# Editing an antibody Fv against the lipoprotein OsmE

The binder covered a surface of OsmE, the osmotically inducible lipoprotein of Stutzerimonas nitrititolerans, made up of a short helix, neighbouring loops, a stretch of β-strand and the C-terminal helix. Arginines and lysines lay across this surface, interspersed with small nonpolar patches.

Target sequence: MLKHAFIAIGLVTAVSGCASNSQNPLDRVTYRGEPLVKDVKHGMSQERVLALGGEPSSVTPRTARPGLCQEYVLYHDGHETPYYVTFDSSGHVDGKGFLTCAQMEENQR

Starting Fv: VH: QVQLVESGGGLVQPGRSLRLSCAASGFTFRHINMHWVRQVPGKGLEWVSGISNGGSTTVYADFVKGRFTIARDNAKNSLFLQMNSLRAEDTALYYCAKVIPFYPSLFDGLDVWGQGTTVTVSS VL: AIQMTQSPSSLSASVGDRVTITCRTSQTSRYIFNWYQQKPGKAPKLLIYDDDSLQSGVPSRFSGSGYGTDFTLTISSLQPEDFATYFCQQLYGYSQAFGQGTKVEIK

Here is the predicted structure of the unmutated complex.
């Protein structure tokens, strides 16, 4: 069943947003069952995140604030979606989302 | 000390306009998605409108489409709601609210709210 | 349009009681749910976000759960400060709505 114009409004914004790094809001629903999506919580240790999702595709130092960004690729029906988990300087989760680490860093500038 | 302070409410006649403002402090305003939510005293909450951190995405509840315009000025840490063609049913306490920064989606939990500004539409 | 029923609309309970408030959507779509507490004359306070994540500073007696079309807020042992009105908020993409509210009163 097609959704109402709210989904279409989001698509228009992506076109008109220019350099804005926006995540698809439906990815949260699509990937809801993934351990990295449903079980990663604020304040979680890096060790616990590794246990939930295994090795990230990449790990990069953060530039907008101290810490690390771990990047994953999630798969659904042959589609790939980037997913990041960020850690503060003490190694605890302080963010997650459906963007690459580079896109997340650009939004933090 | 995250703080949101609404202003611009008042008593107006139907068909008239008001512009609400929300002054933000204590956080990096340009990074945060913002919303307007209203409440009739003693009744439920109604989402009114939302705007992305850069201002490029605006969304509206059906009952205000074409009448209300959300805007932000990131240089002045300010959020706005232009309300045109006001109706008696727009009478409410209007809150501005910010989205939780942990999961930066346009829609997520609204972790800080102002105290609201009252709009009364009555002849 | 999203249709949602929050139930009950009010309840009376005693300190120490287990309280459960439910939001049900009319569709089989998957939704993300948030929960808010509101006391008279105050702005809403976020309790639970992303279905079951506890907001900072919220006591662990509050919990969220649910699947499909039914989502619940549970207060495991009601305290005097918990007498308030509770609202759910459901999200699906750019669509969202608040429930009608549940007033929790002292018995």
């Amino acid at each position: 069943m097609l959704k109402h114009a709210f989904i279409a409004i989001g698509l228009v914004t992506a076109v008109s947003g220019c350099a804005s790094n926006s995540q698809n809001p439906l990815d949260r629903v699509t990937y809801r069952g993934e351990p990295l999506v449903k079980d990663v919580k604020h304040g979680m240790s890096q060790e616990r995140v590794l246990a939930l999702g295994g090795e990230p595709s990449s790990v990069t130092p953060r530039t907008a604030r101290p810490g690390l960004c771990q990047e994953y690729v999630l798969y659904h029906d042959g589609h790939e979606t980037p997913y990041y988990v960020t850690f503060d300087s003490s190694g605890h989760v302080d963010g997650k989302g459906f963007l690459t680490c580079a896109q997340m860093e650009e939004n933090q500038r | 000390q995250v703080q949101l302070v609404e202003s611009g409410g008042g008593l107006v006649q139907p068909g008239r306009s008001l512009r609400l403002s929300c002054a933000a402090s204590g956080f990096t305003f340009r990074h945060i998605n913002m919303h307007w939510v209203r409440q009739v005293p003693g009744k439920g909450l109604e989402w009114v409108s939302g705007i992305s951190n850069g201002g490029s995405t605006t969304v509206y509840a059906d009952f205000v489409k074409g009448r209300f315009t959300i805007a932000r000025d990131n240089a002045k840490n300010s959020l706005f709601l232009q309300m045109n063609s006001l109706r008696a049913e727009d009478t409410a306490l209007y809150y501005c609210a910010k989205v939780i920064p942990f999961y930066p989606s346009l829609f997520d939990g609204l972790d800080v709210w102002g105290q609201g500004t009252t709009v009364t539409v009555s002849s | 349009a999203i249709q949602m029923t929050q139930s009950p609309s009010s309840l009376s309970a005693s300190v120490g009681d287990r309280v459960t408030i439910t939001c049900r959507t009319s569709q089989t779509s998957r939704y993300i749910f948030n929960w808010y507490q509101q006391k008279p004359g105050k702005a809403p306070k976020l309790l639970i976000y992303d279905d079951d994540s506890l907001q900072s500073g919220v006591p662990s007696r509050f919990s969220g759960s649910g699947y499909g079309t039914d989502f619940t807020l549970t207060i495991s042992s009601l305290q005097p400060e918990d007498f308030a009105t509770y609202f759910c908020q459901q999200l699906y993409g750019y669509s969202q709505a608040f429930g009608q509210g549940t007033k929790v009163e002292i018995k």

Residues are numbered sequentially along each chain, not by an antibody scheme. The structures, and the effect of every edit, were computed rather than measured. Each step was made on the template, meaning the best design up to that point, and compared with it.

## Step 1. Heavy-chain Thr58Leu

Heavy-chain Thr58Leu, in CDR-H2, was predicted to be tolerated but brought no gain, so the template stood. The threonine had made no steady contact, and the leucine only grazed target Ile7 and Ala8. The pose shifted, bringing heavy-chain Trp47 against target Ala5 and heavy-chain Tyr60 against target Phe6, but these extra contacts near the N-terminus yielded no net benefit.

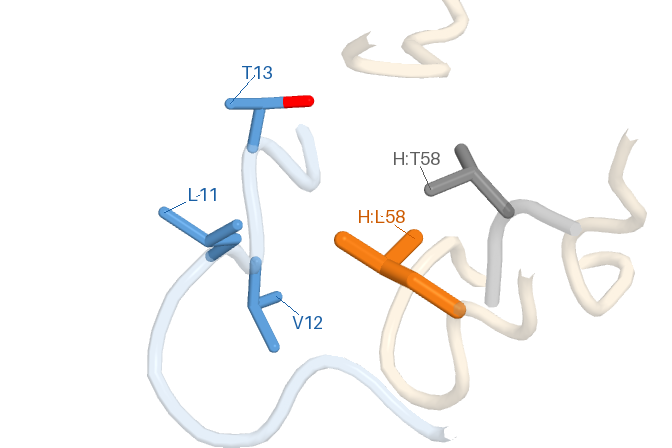
Heavy-chain Thr58Leu, with the old side chain in gray, the new one in orange, and target Leu11, Val12 and Thr13 in blue. Throughout, dashed lines are the polar contacts of just the one model drawn; the text counts only contacts that most of the models share.

## Step 2. Heavy-chain Phe102Thr

Predicted affinity decreased sharply with heavy-chain Phe102Thr, in CDR-H3. The phenylalanine had lain against target Lys41, His42 and the strand from Val93 to Lys96, with a backbone-to-backbone hydrogen bond to Lys96. The threonine variant could not be placed reliably, probably because a small polar side chain cannot cover the surface that the ring did.

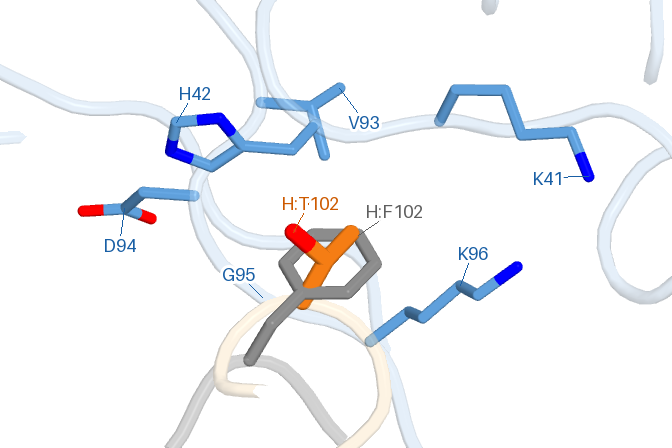
Heavy-chain Phe102Thr with target Lys41, His42 and Val93 to Lys96.

## Step 3. Heavy-chain Asp108Asn

Heavy-chain Asp108Asn, also in CDR-H3, came out behind in the prediction. The aspartate had formed a salt bridge with target Arg28. Asparagine keeps the shape and removes the charge, which points to an electrostatic loss, although the variant gave no dependable pose in which to check this.

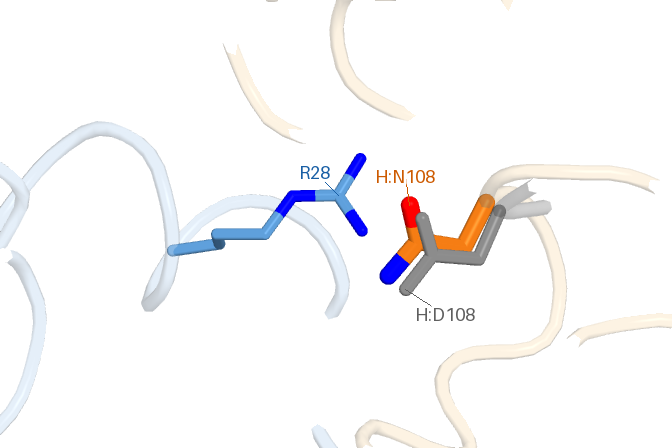
Heavy-chain Asp108Asn beside target Arg28.

## Step 4. Light-chain Asp50Trp

Light-chain Asp50Trp, in CDR-L2, was predicted to be severely damaging. The aspartate had paired with both Arg28 and Lys96 of the target, and with tryptophan the binding mode became uncertain. A bulky neutral ring cannot replace those salt bridges and may also have crowded the site.

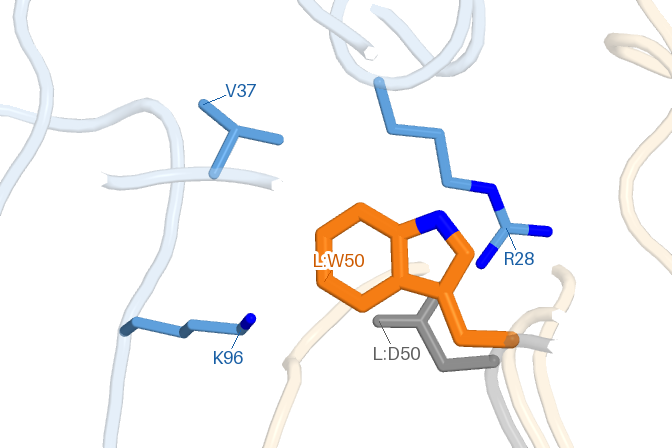
Light-chain Asp50Trp among target Arg28, Val37 and Lys96.

## Step 5. Heavy-chain Thr57Ile + light-chain Tyr92Pro

Heavy-chain Thr57Ile + light-chain Tyr92Pro gave a poorer predicted binder. The CDR-H2 threonine had made no lasting contact, whereas the CDR-L3 tyrosine had rested on target Val29. No reliable pose emerged. Proline is the likelier cause, since it removes the ring and constrains the backbone, but the two effects were not separated.

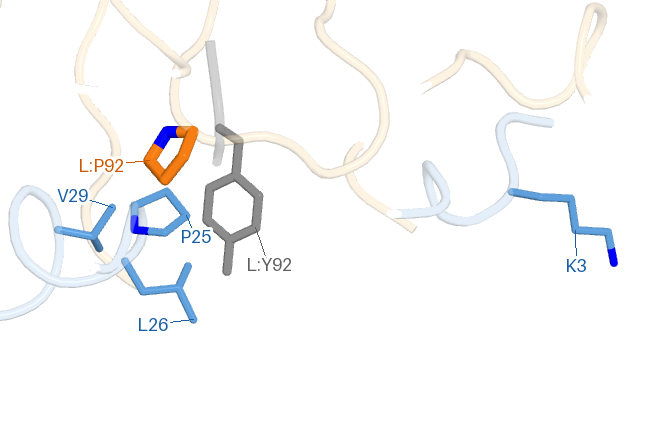
Light-chain Tyr92Pro with target Pro25, Leu26 and Val29.

## Step 6. Light-chain Tyr31Gly

Predicted affinity increased with light-chain Tyr31Gly, in CDR-L1, and this design became the template. The tyrosine had bonded to target Arg32 through its backbone, and glycine kept that hydrogen bond. Light-chain Arg30 left target Val29 and approached the like-charged Arg32, while heavy-chain Asp108 lost its salt bridge to target Arg28. These changes do not explain the gain; glycine may simply have let the loop adopt an easier conformation.

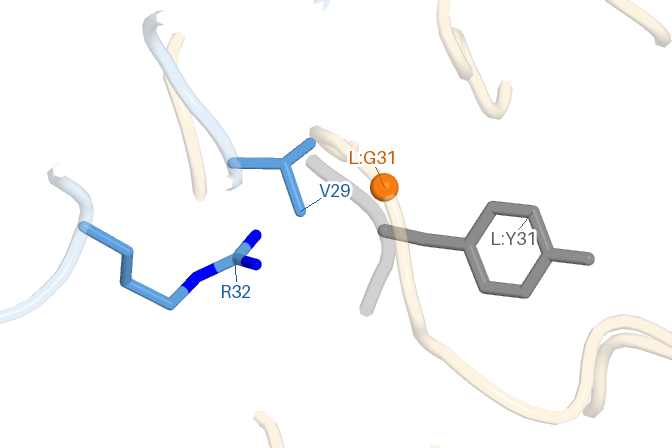
Light-chain Tyr31Gly near target Val29 and Arg32.

## Step 7. Heavy-chain Tyr103Lys + light-chain Ile32Val

The predicted effect of heavy-chain Tyr103Lys + light-chain Ile32Val was strongly negative. The CDR-H3 tyrosine had leaned on target Lys96 and the CDR-L1 isoleucine on target Arg28, and the variant had no trustworthy pose. Lysine would put positive charge beside basic target residues, and valine would shorten a packing side chain. Either or both could have been responsible.

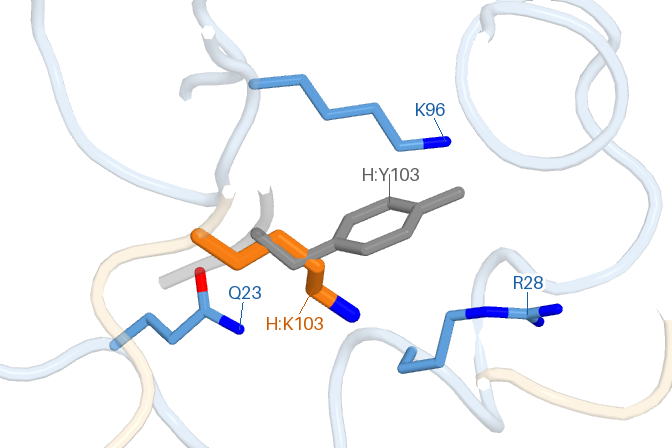
Heavy-chain Tyr103Lys with target Gln23, Arg28 and Lys96.

## Step 8. Light-chain Arg30Leu

Light-chain Arg30Leu, in CDR-L1, was predicted to be damaging. Despite their like charges, the arginine had packed against target Arg32 and hydrogen-bonded to it through the backbone. Leucine merely brushed target Val29 and Arg32. The lost packing and hydrogen bond apparently outweighed any relief from repulsion.

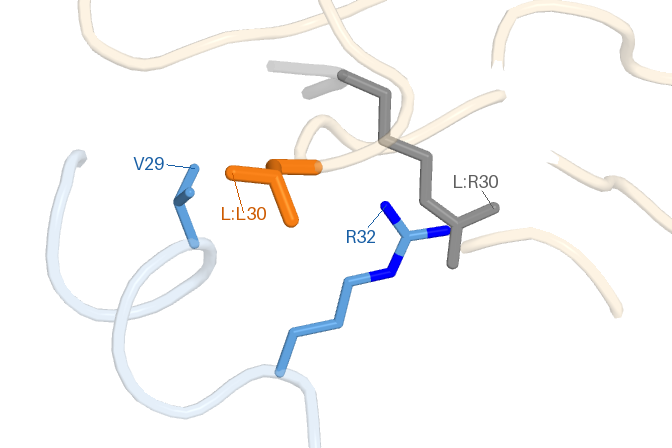
Light-chain Arg30Leu beside target Val29 and Arg32.

## Step 9. Light-chain Tyr92Lys

With light-chain Tyr92Lys, predicted affinity decreased. The tyrosine had covered Leu26 and Val29 on the target's short helix, while lysine found no steady partner. The salt bridge from heavy-chain Asp108 to target Arg28 returned but did not make up the difference. This nonpolar patch seemed to prefer a ring, in keeping with step 5.

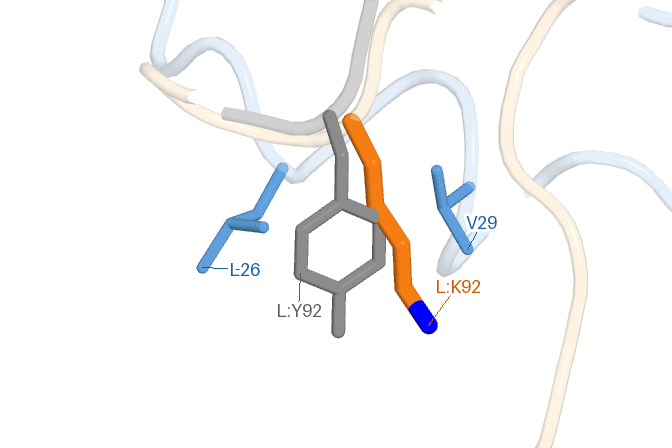
Light-chain Tyr92Lys with target Leu26 and Val29.

## Step 10. Heavy-chain Phe102Val + light-chain Ser53Pro

Heavy-chain Phe102Val + light-chain Ser53Pro came out far behind in the prediction. The pair removed both the ring lying on the target strand and the CDR-L2 serine that hydrogen-bonded to target Lys41, leaving the pose uncertain. Step 2 suggests that losing the ring could have been enough, though proline may have added to the cost.

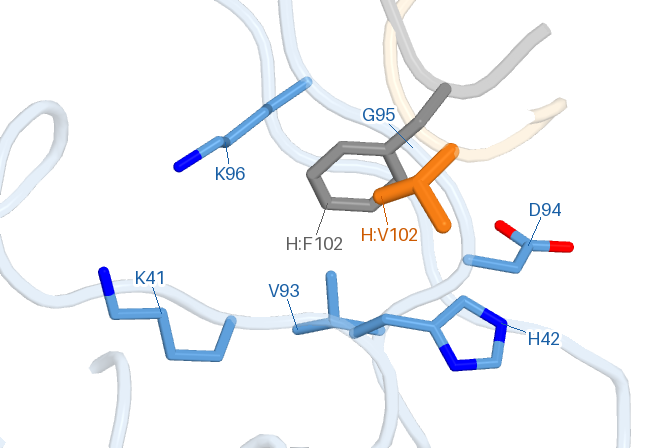
Heavy-chain Phe102Val with target Lys41, His42 and Val93 to Lys96.

## Step 11. Heavy-chain Ser105Glu

Heavy-chain Ser105Glu, in CDR-H3, was predicted to be advantageous and was carried forward. The serine had touched target Gln23; the glutamate lay against target Arg28 instead, and heavy-chain Asp108 regained its salt bridge to that arginine. More negative charge plausibly suited this basic region, although the glutamate itself was modelled as packing, with no salt bridge of its own.

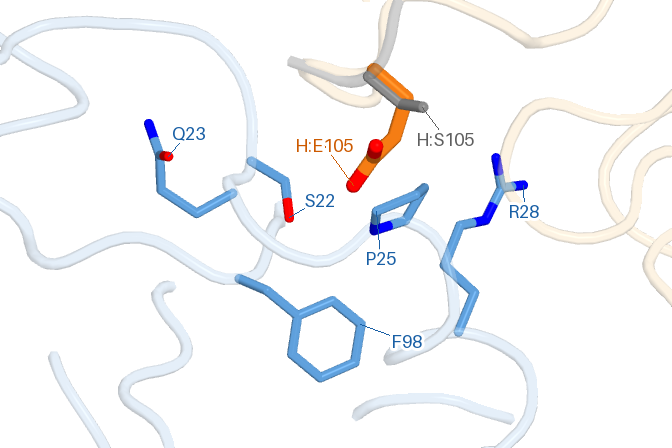
Heavy-chain Ser105Glu among target Gln23, Pro25, Arg28 and Phe98.

## Step 12. Light-chain Tyr49Ser

Light-chain Tyr49Ser, a framework edit, gave a much poorer predicted binder. The tyrosine had only skimmed target His42, and serine made no steady contact. The pose shifted, setting heavy-chain Pro104 against target Gln23 and heavy-chain Glu105 against target Pro25. So faint a contact hardly accounts for so large a loss, and the ring may instead have been supporting the neighbouring binding loops.

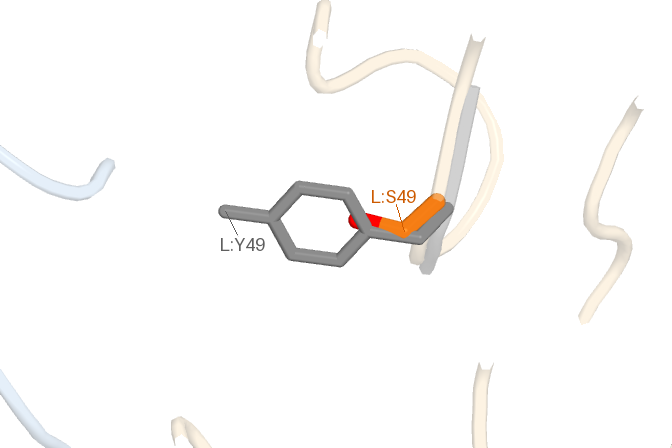
Light-chain Tyr49Ser, with the old binder laid onto the new pose and no target residue close enough to draw.

## Step 13. Heavy-chain Pro104Ile + light-chain Arg30Val

Heavy-chain Pro104Ile + light-chain Arg30Val had a negative predicted effect. The CDR-H3 proline had sat on target Tyr84, Gly97 and Leu99. Isoleucine kept Tyr84, reached target Met104, Asn107 and Gln108, and made a backbone hydrogen bond to target Gln23, while heavy-chain Asn53 gained a hydrogen bond to Asn107. In the light chain, valine kept the backbone bond to target Arg32 but lost the packing. That echoed step 8, though neither edit was tested alone.

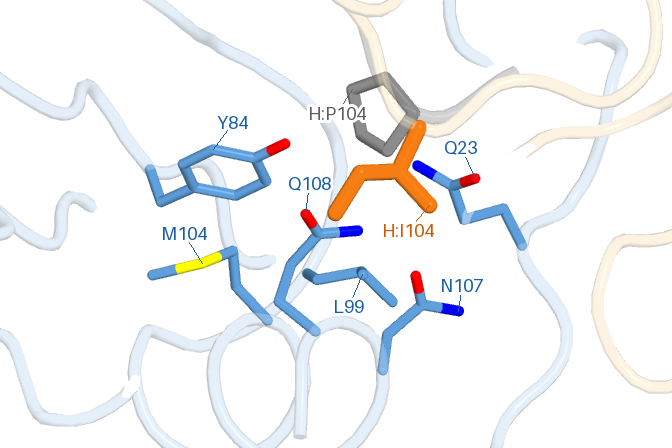
Heavy-chain Pro104Ile with target Gln23, Tyr84, Leu99, Met104, Asn107 and Gln108, the old binder laid onto the new pose.

## Step 14. Light-chain Gly93Lys

Predicted affinity decreased steeply with light-chain Gly93Lys, in CDR-L3. The glycine had lightly touched target Pro25 and Leu26. Lysine packed against Leu26, but light-chain Tyr92 lost its hold on target Leu26 and Val29, and light-chain Asp50 lost its salt bridge to target Lys96. The long side chain seems to have displaced better contacts than it made.

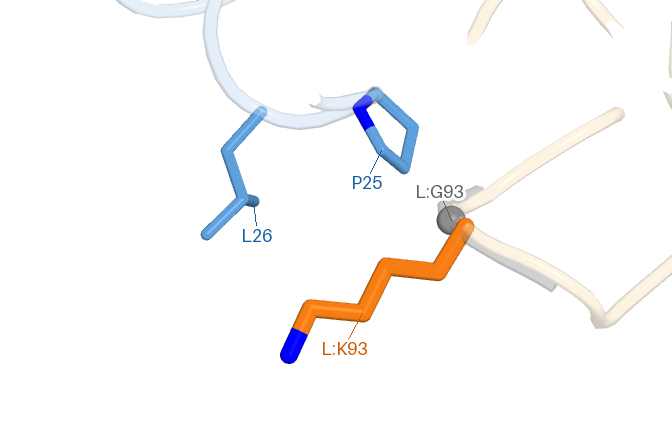
Light-chain Gly93Lys near target Pro25 and Leu26, the old binder laid onto the new pose.

## Step 15. Heavy-chain Gly54Arg + Pro104Leu

Heavy-chain Gly54Arg + Pro104Leu came out ahead in the prediction, and both edits entered the template. Where the CDR-H2 glycine had made no steady contact, arginine formed a salt bridge with target Glu106, hydrogen-bonded to its backbone and packed against target Asn107. Leucine exchanged the proline's contacts for target Gln108. Heavy-chain His31 and Asn53 also gained hydrogen bonds, to Gln108 and Asn107 respectively. Closer engagement of the C-terminal helix probably explained the gain, but the credit belongs to the pair.

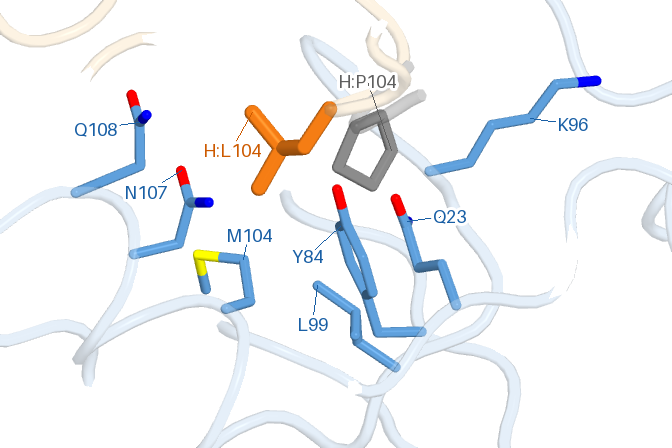
Heavy-chain Pro104Leu among target Tyr84, Leu99, Met104, Asn107 and Gln108.

## Step 16. Heavy-chain Tyr103Phe

Heavy-chain Tyr103Phe left predicted affinity about level and was not kept. Phenylalanine preserved the packing against target Arg28, Lys96 and Gly97 and added target Phe98. The pose shifted, and heavy-chain Arg54 lost its salt bridge to target Glu106. The hydroxyl appeared dispensable, although a gain and a loss may have cancelled.

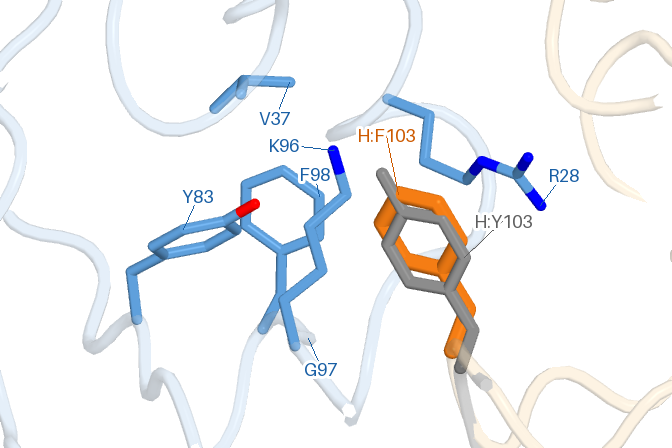
Heavy-chain Tyr103Phe with target Arg28, Lys96, Gly97 and Phe98.

## Step 17. Heavy-chain Arg54Tyr + Leu104Phe

Heavy-chain Arg54Tyr + Leu104Phe was predicted to be damaging. Tyrosine lay against target Cys18, Ser20 and Asn107 and bonded to the backbone of target Glu106 and Arg109, but could not form a salt bridge. Phenylalanine traded target Gln108 for Asn107 and made a backbone hydrogen bond to target Gln23. Heavy-chain His31 swapped a bond to Gln108 for one to Arg109, and heavy-chain Asn53 lost one to Asn107. The two rings may have disturbed the polar network along the helix, though their shares are unknown.

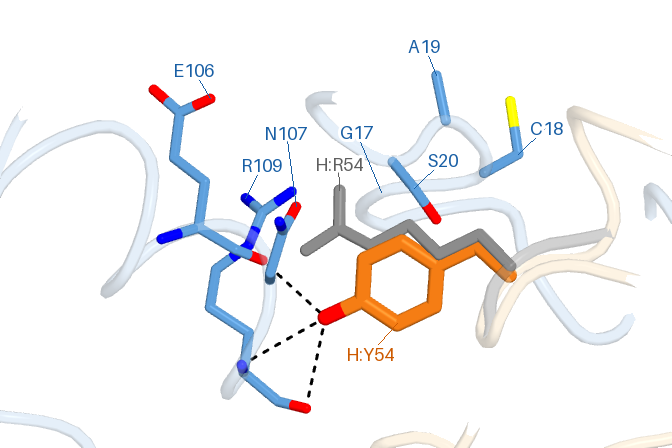
Heavy-chain Arg54Tyr with target Cys18, Ser20, Glu106, Asn107 and Arg109, the old binder laid onto the new pose.

## The final design

The best design was the template from step 15, carrying light-chain Tyr31Gly and heavy-chain Gly54Arg + Pro104Leu + Ser105Glu. It was a far better predicted binder than the starting Fv, and its interface was modelled with confidence.

Final Fv: VH: QVQLVESGGGLVQPGRSLRLSCAASGFTFRHINMHWVRQVPGKGLEWVSGISNRGSTTVYADFVKGRFTIARDNAKNSLFLQMNSLRAEDTALYYCAKVIPFYLELFDGLDVWGQGTTVTVSS VL: AIQMTQSPSSLSASVGDRVTITCRTSQTSRGIFNWYQQKPGKAPKLLIYDDDSLQSGVPSRFSGSGYGTDFTLTISSLQPEDFATYFCQQLYGYSQAFGQGTKVEIK

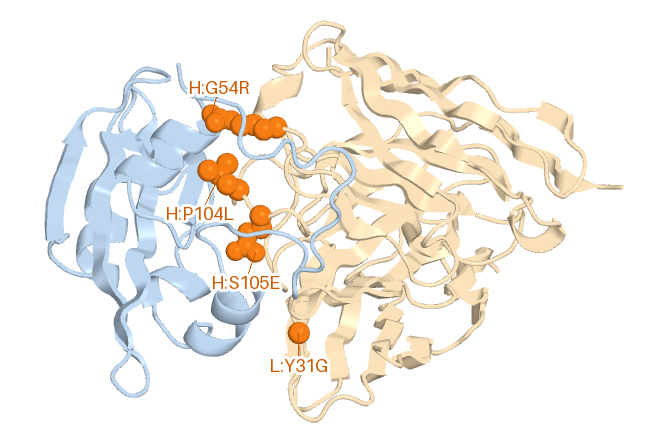
The whole final complex, with the target in pale blue, the binder in pale orange and the side chains that differ from the start as orange spheres.

## What OsmE wants from a binder

The predictions favored aromatic packing on the target's strand and short helix. Heavy-chain Phe102 covered the strand and paired with its backbone, heavy-chain position 103 accepted tyrosine or phenylalanine, and light-chain Tyr92 covered target Leu26 and Val29.

Around those rings, they favored acidic side chains facing the target's basic ones: light-chain Asp50 between Arg28 and Lys96, and heavy-chain Glu105 and Asp108 near Arg28. Light-chain Asp51 and Asp52 paired with target Arg32 and Lys41 but were never varied. At the C-terminal helix, where the target presents Glu106, the favored combination was heavy-chain Arg54 with Leu104. In the light chain, the predictions also preferred glycine at positions 31 and 93, arginine at 30 and tyrosine at framework position 49.

They argued against shrinking the central rings, neutralizing the acids around target Arg28, and adding lysine beside the basic or nonpolar patches. They also favored caution with residues that hardly meet the target, since replacing light-chain Tyr49 or Gly93 brought large predicted losses.